A proline in a loop of the target, a GIY-YIG domain-containing protein, sat at the heart of the modelled site, with a short helical stretch nearby. The binder was a nanobody. All structures and binding effects described here were predicted by computer, and none was measured in a laboratory.

Target sequence: MPTKTVKFKKENIDTLPNNKPIVYKIFNKNEENIYTGHSKKGQGQDRIKDHLPGGQDPVPAGVKVRIEQKQSVAEAQKSESTIIKRSQPKHNKIGK

Starting binder sequence: EVQLVESGGGLVQAGGSLRLSCVASGITISNSLLAWYRQPPGNERDWVATIFGSKTEYADSVKGRFTVSRDNAKNTLYLQMNSLEPEDTATYYCWDPSNKIWGQGTLVTVSS

Backbone model:
């Protein structure tokens, strides 16, 4: 599935495709996945912006974000769960 | 319930130092990722520093001047701030991204 990666800044997040559900990863400067989430169609940009320093749910030390579009929210949620179990990102709670 | 309580803020002259504390309850800070943020008056909140295990990271604007550390026995996160500048004036917050909990903040004012 095609992925897209941008800098973790408002202007770059605004360029991400928003027409399908997504799974997304936020990376630190060492290329480590420090947060994984998902969103419904049309909500991906806003969900990722919530993680910026001034947002409602900031992810510390994030420098870039990668998305993958999915056919459904269920597929996005399943992909999110698999990634969290496999990679255990620092900012995600285990088993939650 | 999880609580974070900051303290140690105050008025300090430029070039001076302060040590901020964030006392945690409801979590074990040695196993937690925690961060310091600050909000300058009239401006958006900025990230300052993060600690997880032995790893620390700092915003470029504070690197070399600020040090984050913790005392596991006291369940307390510290921010040692040296060589303070007027631009460091802000309310400082600790943040637990896993539980989505902020402290109440502590005000630091740096006078010239």
């Amino acid at each position: 599935m095609p992925t897209k990666t941008v800098k973790f800044k408002k202007e770059n997040i605004d360029t991400l495709p928003n027409n399908k559900p997504i799974v997304y990863k936020i990376f630190n400067k060492n290329e480590e996945n420090i947060y994984t989430g998902h969103s419904k169609k049309g909500q991906g940009q806003d969900r990722i912006k919530d993680h910026l320093p001034g947002g409602q749910d900031p992810v510390p030390a994030g420098v870039k974000v990668r998305i993958e579009q999915k056919q459904s929210v269920a597929e996005a949620q399943k992909s999110e769960s698999t990634i969290i179990k496999r990679s255990q990102p620092k900012h995600n709670k285990i088993g939650k | 319930e999880v609580q974070l309580v900051e303290s140690g803020g105050g008025l300090v002259q430029a070039g001076g130092s302060l040590r901020l504390s964030c006392v945690a309850s409801g979590i074990t800070i040695s196993n937690s990722l925690l961060a310091w943020y600050r909000q300058p008056p009239g401006n958006e909140r900025d990230w300052v520093a993060t600690i997880f295990g032995s790893k620390t990271e700092y915003a470029d604007s504070v690197k070399g001047r600020f040090t984050v550390s913790r005392d596991n026995a006291k369940n307390t996160l510290y921010l040692q701030m040296n060589s303070l500048e007027p631009e460091d004036t802000a309310t400082y917050y600790c943040w637990d991204p896993s539980n989505k909990i902020w402290g109440q903040g502590t005000l630091v004012t740096v006078s010239s």

Numbering runs sequentially along each chain, not by an antibody scheme. At the start, the target's central proline, P60, was surrounded by binder A35, Y37, W47, T50, W95 and P97. Binder R45 hydrogen-bonded to the backbone of target P53 and G55, while binder L33 and F52 rested against the helical stretch. Each trial changed the best design so far, called the parent, and changed positions always refer to the binder.

Trial 1 changed S to G at position 54, P to G at 97 and S to K at 98. S54 had no steady contact, P97 lay against target P60, and S98 grazed target K93. In this variant, predicted recognition of the target was poorer than in the parent. G97 and K98 only brushed the helical stretch, binder R45 lost its backbone hydrogen bonds, and binder T50 left target P60. Flexible glycine in place of rigid proline may have loosened CDR3.

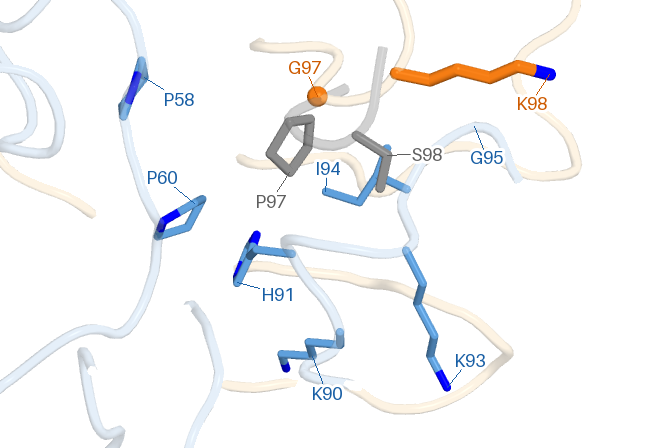
P to G at 97 and S to K at 98 near target P60, K93 and I94, with old side chains gray, new ones orange and target residues blue. In every panel, a dashed line is a polar contact in that particular model; the description keeps to bonds found in a majority of the models.

Trial 2 changed W to F at position 95, P to H at 97 and N to Y at 99. W95 covered target D57, P58 and P60 and hydrogen-bonded to the P58 backbone, P97 met P60, and N99 hydrogen-bonded to target K93. With these changes, the binder was expected to bind far worse. No reliable complex emerged. Phenylalanine lacks tryptophan's hydrogen-bond donor, one possible cause among several.

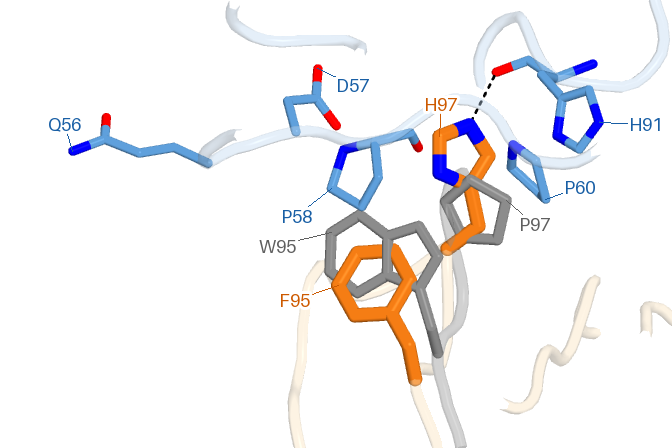
W to F at 95 and P to H at 97 beside target D57, P58 and P60.

Trial 3 changed L to I at position 33, T to S at 50 and K to L at 100. L33 leaned on target K90 and H91, T50 on target P60, and K100 formed a salt bridge with target D57. Versus the parent, modelled binding was far worse. The binder could not be placed with confidence. Leucine cannot keep that salt bridge and serine offers the proline less surface, but neither effect was isolated.

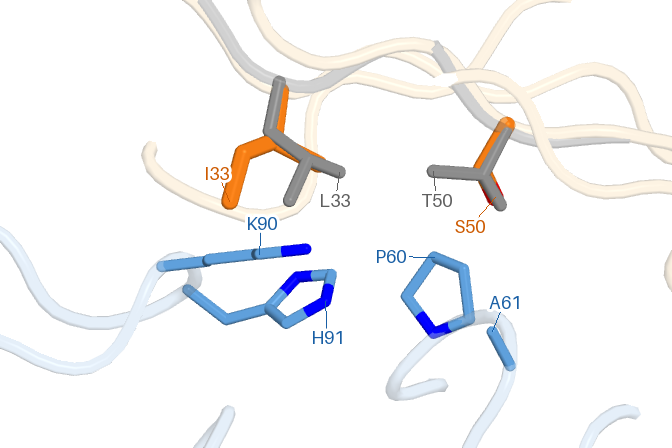
L to I at 33 and T to S at 50, overlaid on the parent's pose near target P60, K90 and H91.

Trial 4 changed K to I at position 55, a CDR2 residue with no lasting target contact. The prediction marked this change as strongly affinity-reducing. Its binding mode was uncertain, and the contacts offered no explanation.

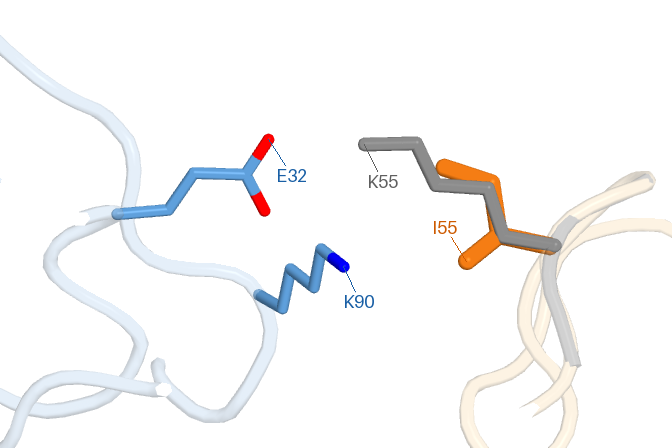
K to I at 55, overlaid on the parent's pose near target E32 and K90.

Trial 5 changed E to K at position 57, where the glutamate skimmed target N28 and A61. I'd call this a heavy loser for predicted binding. No dependable pose was found. Reversing the charge near target lysines such as K29 and K90 may have introduced repulsion.

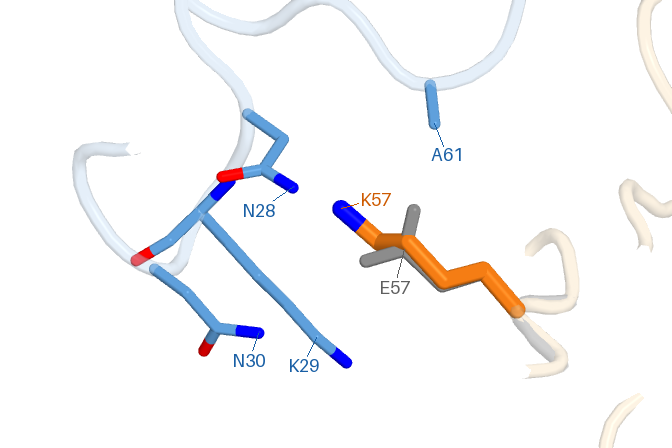
E to K at 57, overlaid on the parent's pose near target N28, K29 and A61.

Trial 6 changed T to S at position 28, P to D at 97 and S to K at 98. T28 made no steady contact, P97 rested on target P60, and S98 grazed target K93. Computed recognition was far poorer than in the parent, with no trustworthy complex. Aspartate may have been costly to bury against a proline, though the other changes could have contributed.

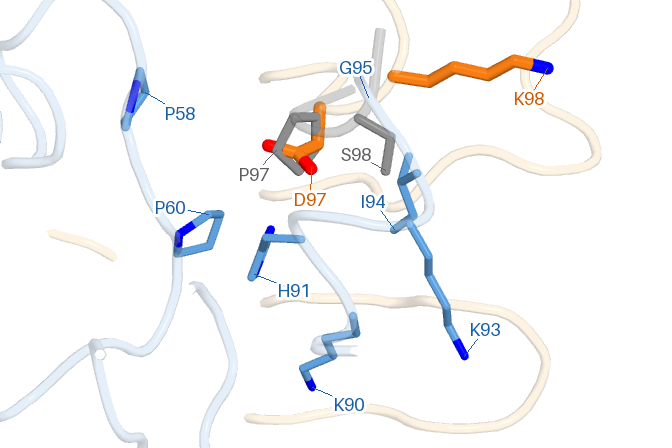
P to D at 97 and S to K at 98 near target P60, K93 and I94.

Trial 7 changed P to W at position 97, where the proline touched target P60. With this change, the binder was expected to bind better, and the variant became the parent. W97 spread across target Y35, D57, P58, V59 and H91 and hydrogen-bonded to the H91 backbone, while binder L33 gained contact with target P60. The broad indole ring apparently filled space between loop and helix that proline could not reach.

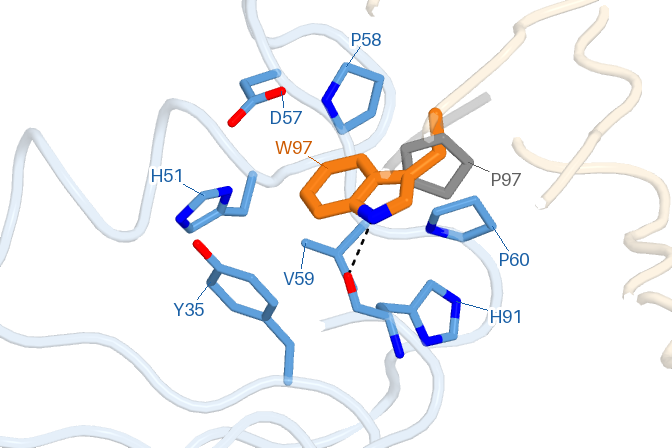
P to W at 97 among target Y35, D57, P58, V59 and H91.

Trial 8 changed T to M at position 50, F to I at 52 and N to D at 99. In this parent, T50 lay on target P60, F52 only brushed target K90, and N99 had no steady partner. Versus the parent, modelled binding was better, and all three changes were carried forward. M50 stayed on P60, I52 settled against target I94, and D99 made no lasting contact. Better nonpolar fit was a plausible reason, but the credit could not be divided.

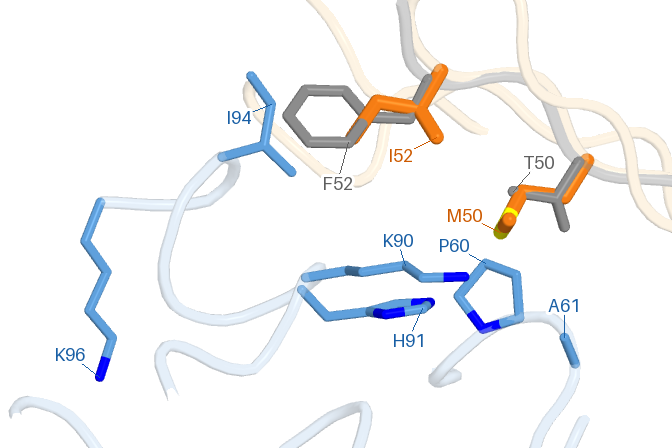
T to M at 50 and F to I at 52 near target P60, K90 and I94.

Trial 9 changed N to E at position 31, L to F at 33 and I to L at 52. N31 grazed target I94, L33 nestled among target P60, H91 and I94, and I52 pressed on I94. The prediction rated this set strongly affinity-reducing, and the pose was unresolved. An aromatic ring may have crowded the space that L33 occupied.

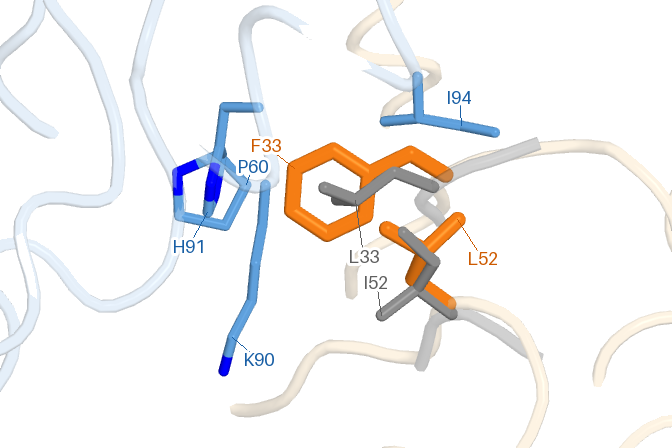
L to F at 33 and I to L at 52, overlaid on the parent's pose near target P60, H91 and I94.

Trial 10 changed E to S at position 57, Y to A at 58 and S to T at 98. E57 now formed a salt bridge with target K90, close to the like-charged target E32. The Y58 backbone hydrogen-bonded to target K29, and S98 to the backbone of target I94. I'd call the set about neutral for predicted binding, so the parent stayed. Those bonds faded to glancing contacts, while binder M50 gained target A61. They may have been dispensable, or offset by the new packing and relief of repulsion.

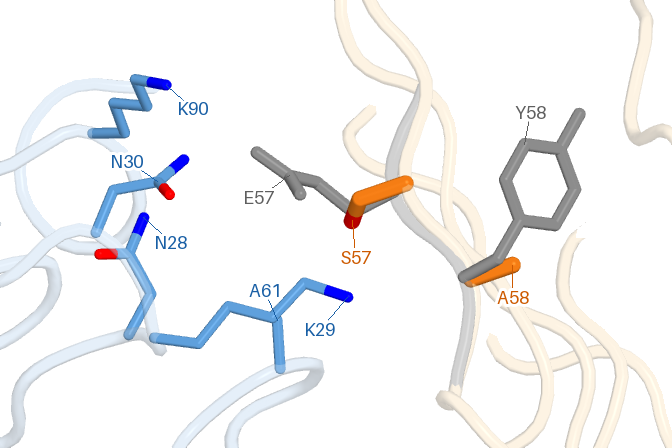
E to S at 57 and Y to A at 58 near target K29, A61 and K90.

Trial 11 changed W to Y at position 95, where the tryptophan lay against target D57 and P58 and hydrogen-bonded to the P58 backbone. Predicted recognition was poorer than in the parent. Y95 kept the packing on P58 but lost D57 and the hydrogen bond, and small gains at binder M50 and W97 did not compensate. The indole's shape and NH group seemed to matter beyond aromatic character alone.

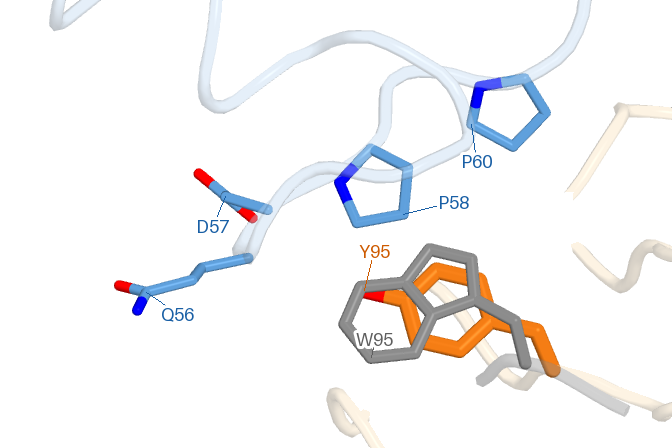
W to Y at 95 beside target D57, P58 and P60.

Trial 12 changed L to I at position 33, I to V at 52 and E to Q at 57. L33 touched target P60, H91 and I94, I52 touched I94, and E57 paired with target K90. With these changes, the binder was expected to bind about equally well, and the parent was kept. I33 lay on K90, H91 and I94, V52 moved to K90, and Q57 lost the salt bridge. Similar side chains apparently redistributed the packing without improving it.

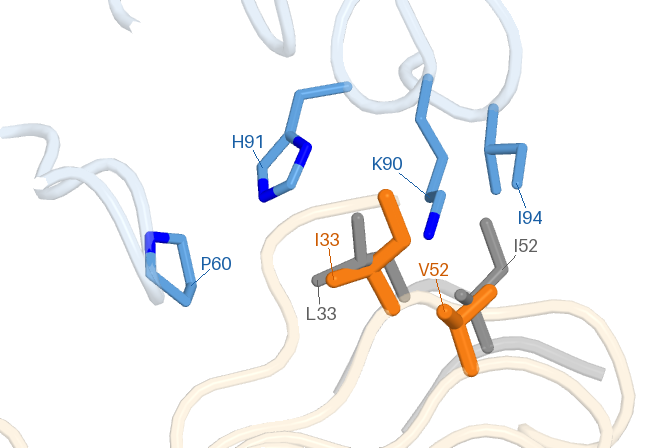
L to I at 33 and I to V at 52 near target K90, H91 and I94.

Trial 13 changed I to Y at position 52, W to Y at 97 and S to A at 98. I52 and S98 both engaged target I94, and W97 spanned the loop and target H91. Versus the parent, modelled binding was far worse, without a credible pose. Tyrosine probably could not reproduce the fit of W97, although added bulk at 52 and the lost hydroxyl at 98 were also suspects.

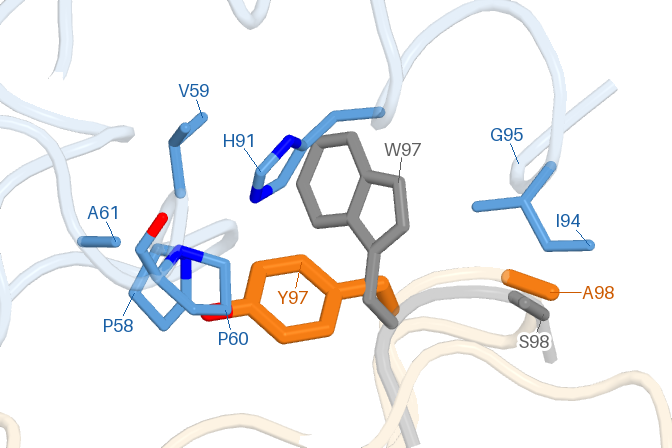
W to Y at 97 and S to A at 98, overlaid on the parent's pose near target P58, H91 and I94.

Trial 14 changed L to K at position 33, within the patch formed by target P60, H91 and I94. The prediction classed this as strongly affinity-reducing. K33 lay along target K90 and H91 and hydrogen-bonded to the K90 backbone, but left P60 and I94, and binder Y37 also lost P60. The new bond apparently could not pay for putting a charge in a largely nonpolar spot.

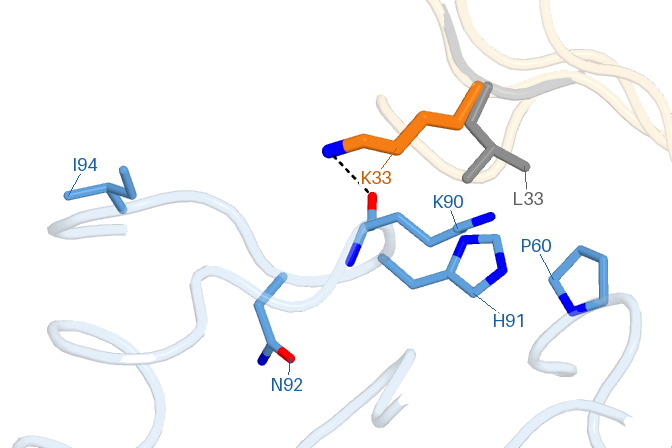
L to K at 33 near target P60, K90, H91 and I94.

Trial 15 changed L to I at position 33, where the leucine met target P60, H91 and I94. I'd call this roughly neutral for predicted binding, and the parent remained. I33 kept H91 and I94. It and binder Y37 lost P60, but binder W97 picked it up, and binder M50 and I52 added contacts. The position seemed to accept either aliphatic shape, which suggested that the loss in trial 3 involved the other changes.

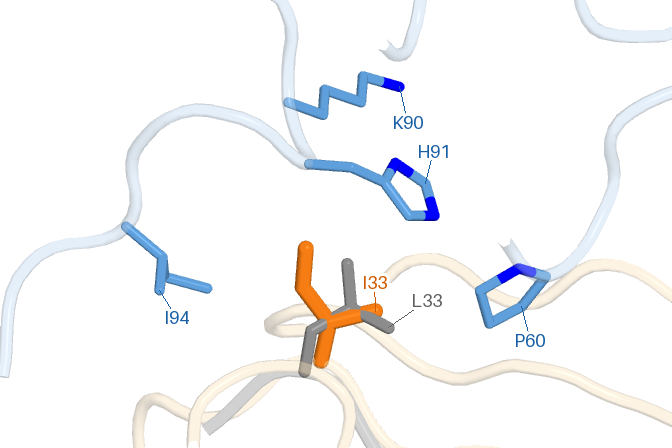
L to I at 33 near target P60, H91 and I94.

Trial 16 changed E to L at position 57, where the glutamate paired with target K90 near target E32. Computed recognition was poorer than in the parent. L57 merely grazed target A61, and binder Y37 lost target P60. Since variants with serine or glutamine here had held level without the salt bridge, the likelier problem was a nonpolar side chain in polar surroundings.

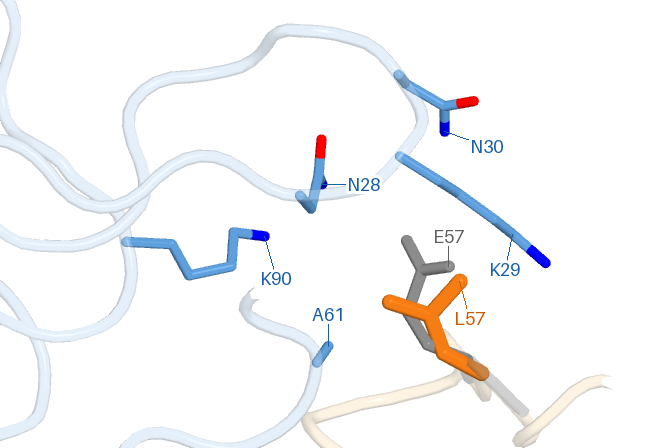
E to L at 57 near target N28, K29, A61 and K90.

Trial 17 changed L to Y at position 33, A to L at 35 and S to D at 98. L33 and A35 both touched target P60, and S98 hydrogen-bonded to the backbone of target I94. With these changes, the binder was expected to bind far worse. No convincing arrangement appeared. Larger side chains may have crowded the proline, and aspartate could not donate serine's hydrogen bond.

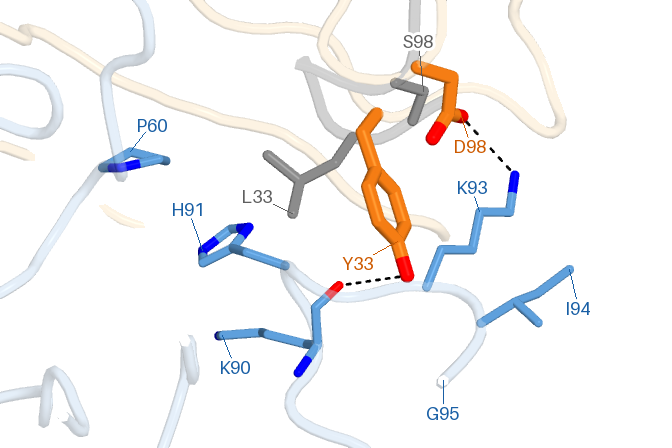
L to Y at 33 and S to D at 98 near target P60, H91 and I94.

Trial 18 changed L to Y at position 33, M to K at 50 and I to L at 52. L33 and M50 flanked target P60, and I52 rested on target I94. Versus the parent, modelled binding was far worse, and the binder's placement was uncertain. Bulk at 33 or a charge against the proline could each have been responsible.

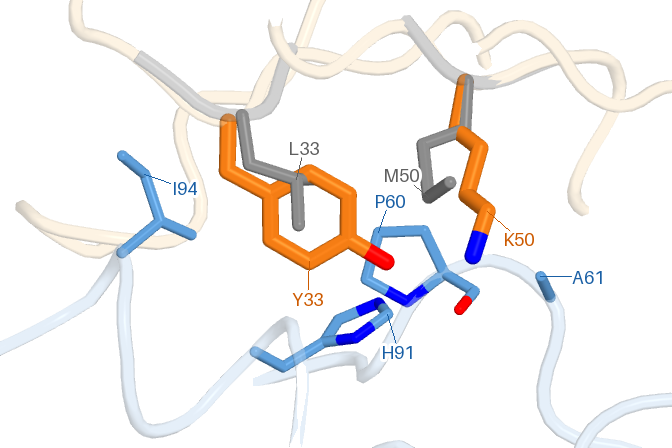
L to Y at 33 and M to K at 50, overlaid on the parent's pose near target P60, H91 and I94.

The best design overall was the one from trial 8, carrying T to M at position 50, F to I at 52, P to W at 97 and N to D at 99. It was predicted to bind far better than the start, and its interface was modelled with confidence.

Final binder sequence: EVQLVESGGGLVQAGGSLRLSCVASGITISNSLLAWYRQPPGNERDWVAMIIGSKTEYADSVKGRFTVSRDNAKNTLYLQMNSLEPEDTATYYCWDWSDKIWGQGTLVTVSS

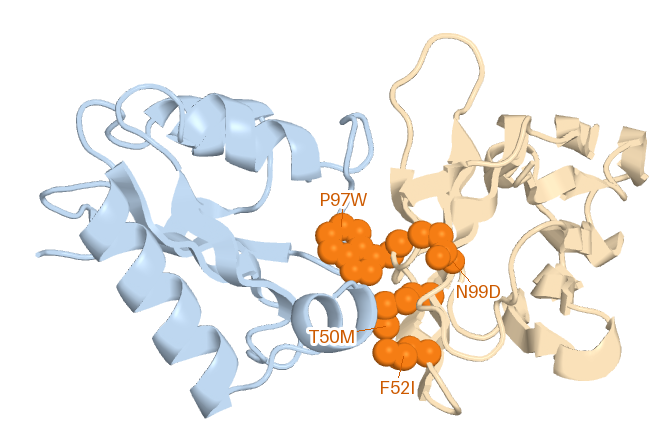
The whole final complex, with the target pale blue, the binder pale orange and side chains that differ from the start as orange spheres.

The predictions favored a close, mostly nonpolar fit around target P58 and P60, extending to target H91 and I94. Tryptophan was preferred at binder positions 95 and 97, each combining broad packing with a hydrogen bond to the target backbone. Leucine or isoleucine suited 33, methionine served at 50, and isoleucine or valine at 52. Binder A35, Y37, W47 and W102 completed the packing around the prolines, with R45 holding the loop backbone and K100 pairing with target D57, though none of these was tested alone.

At the edge, the predictions favored an acidic or neutral polar residue at binder position 57 over lysine or leucine. They also argued against isoleucine at 55, tyrosine at 95 and lysine at 33. Aromatic rings at 33, and glycine, aspartate, histidine or tyrosine at 97, were disfavored too, but on the weaker evidence of combined changes.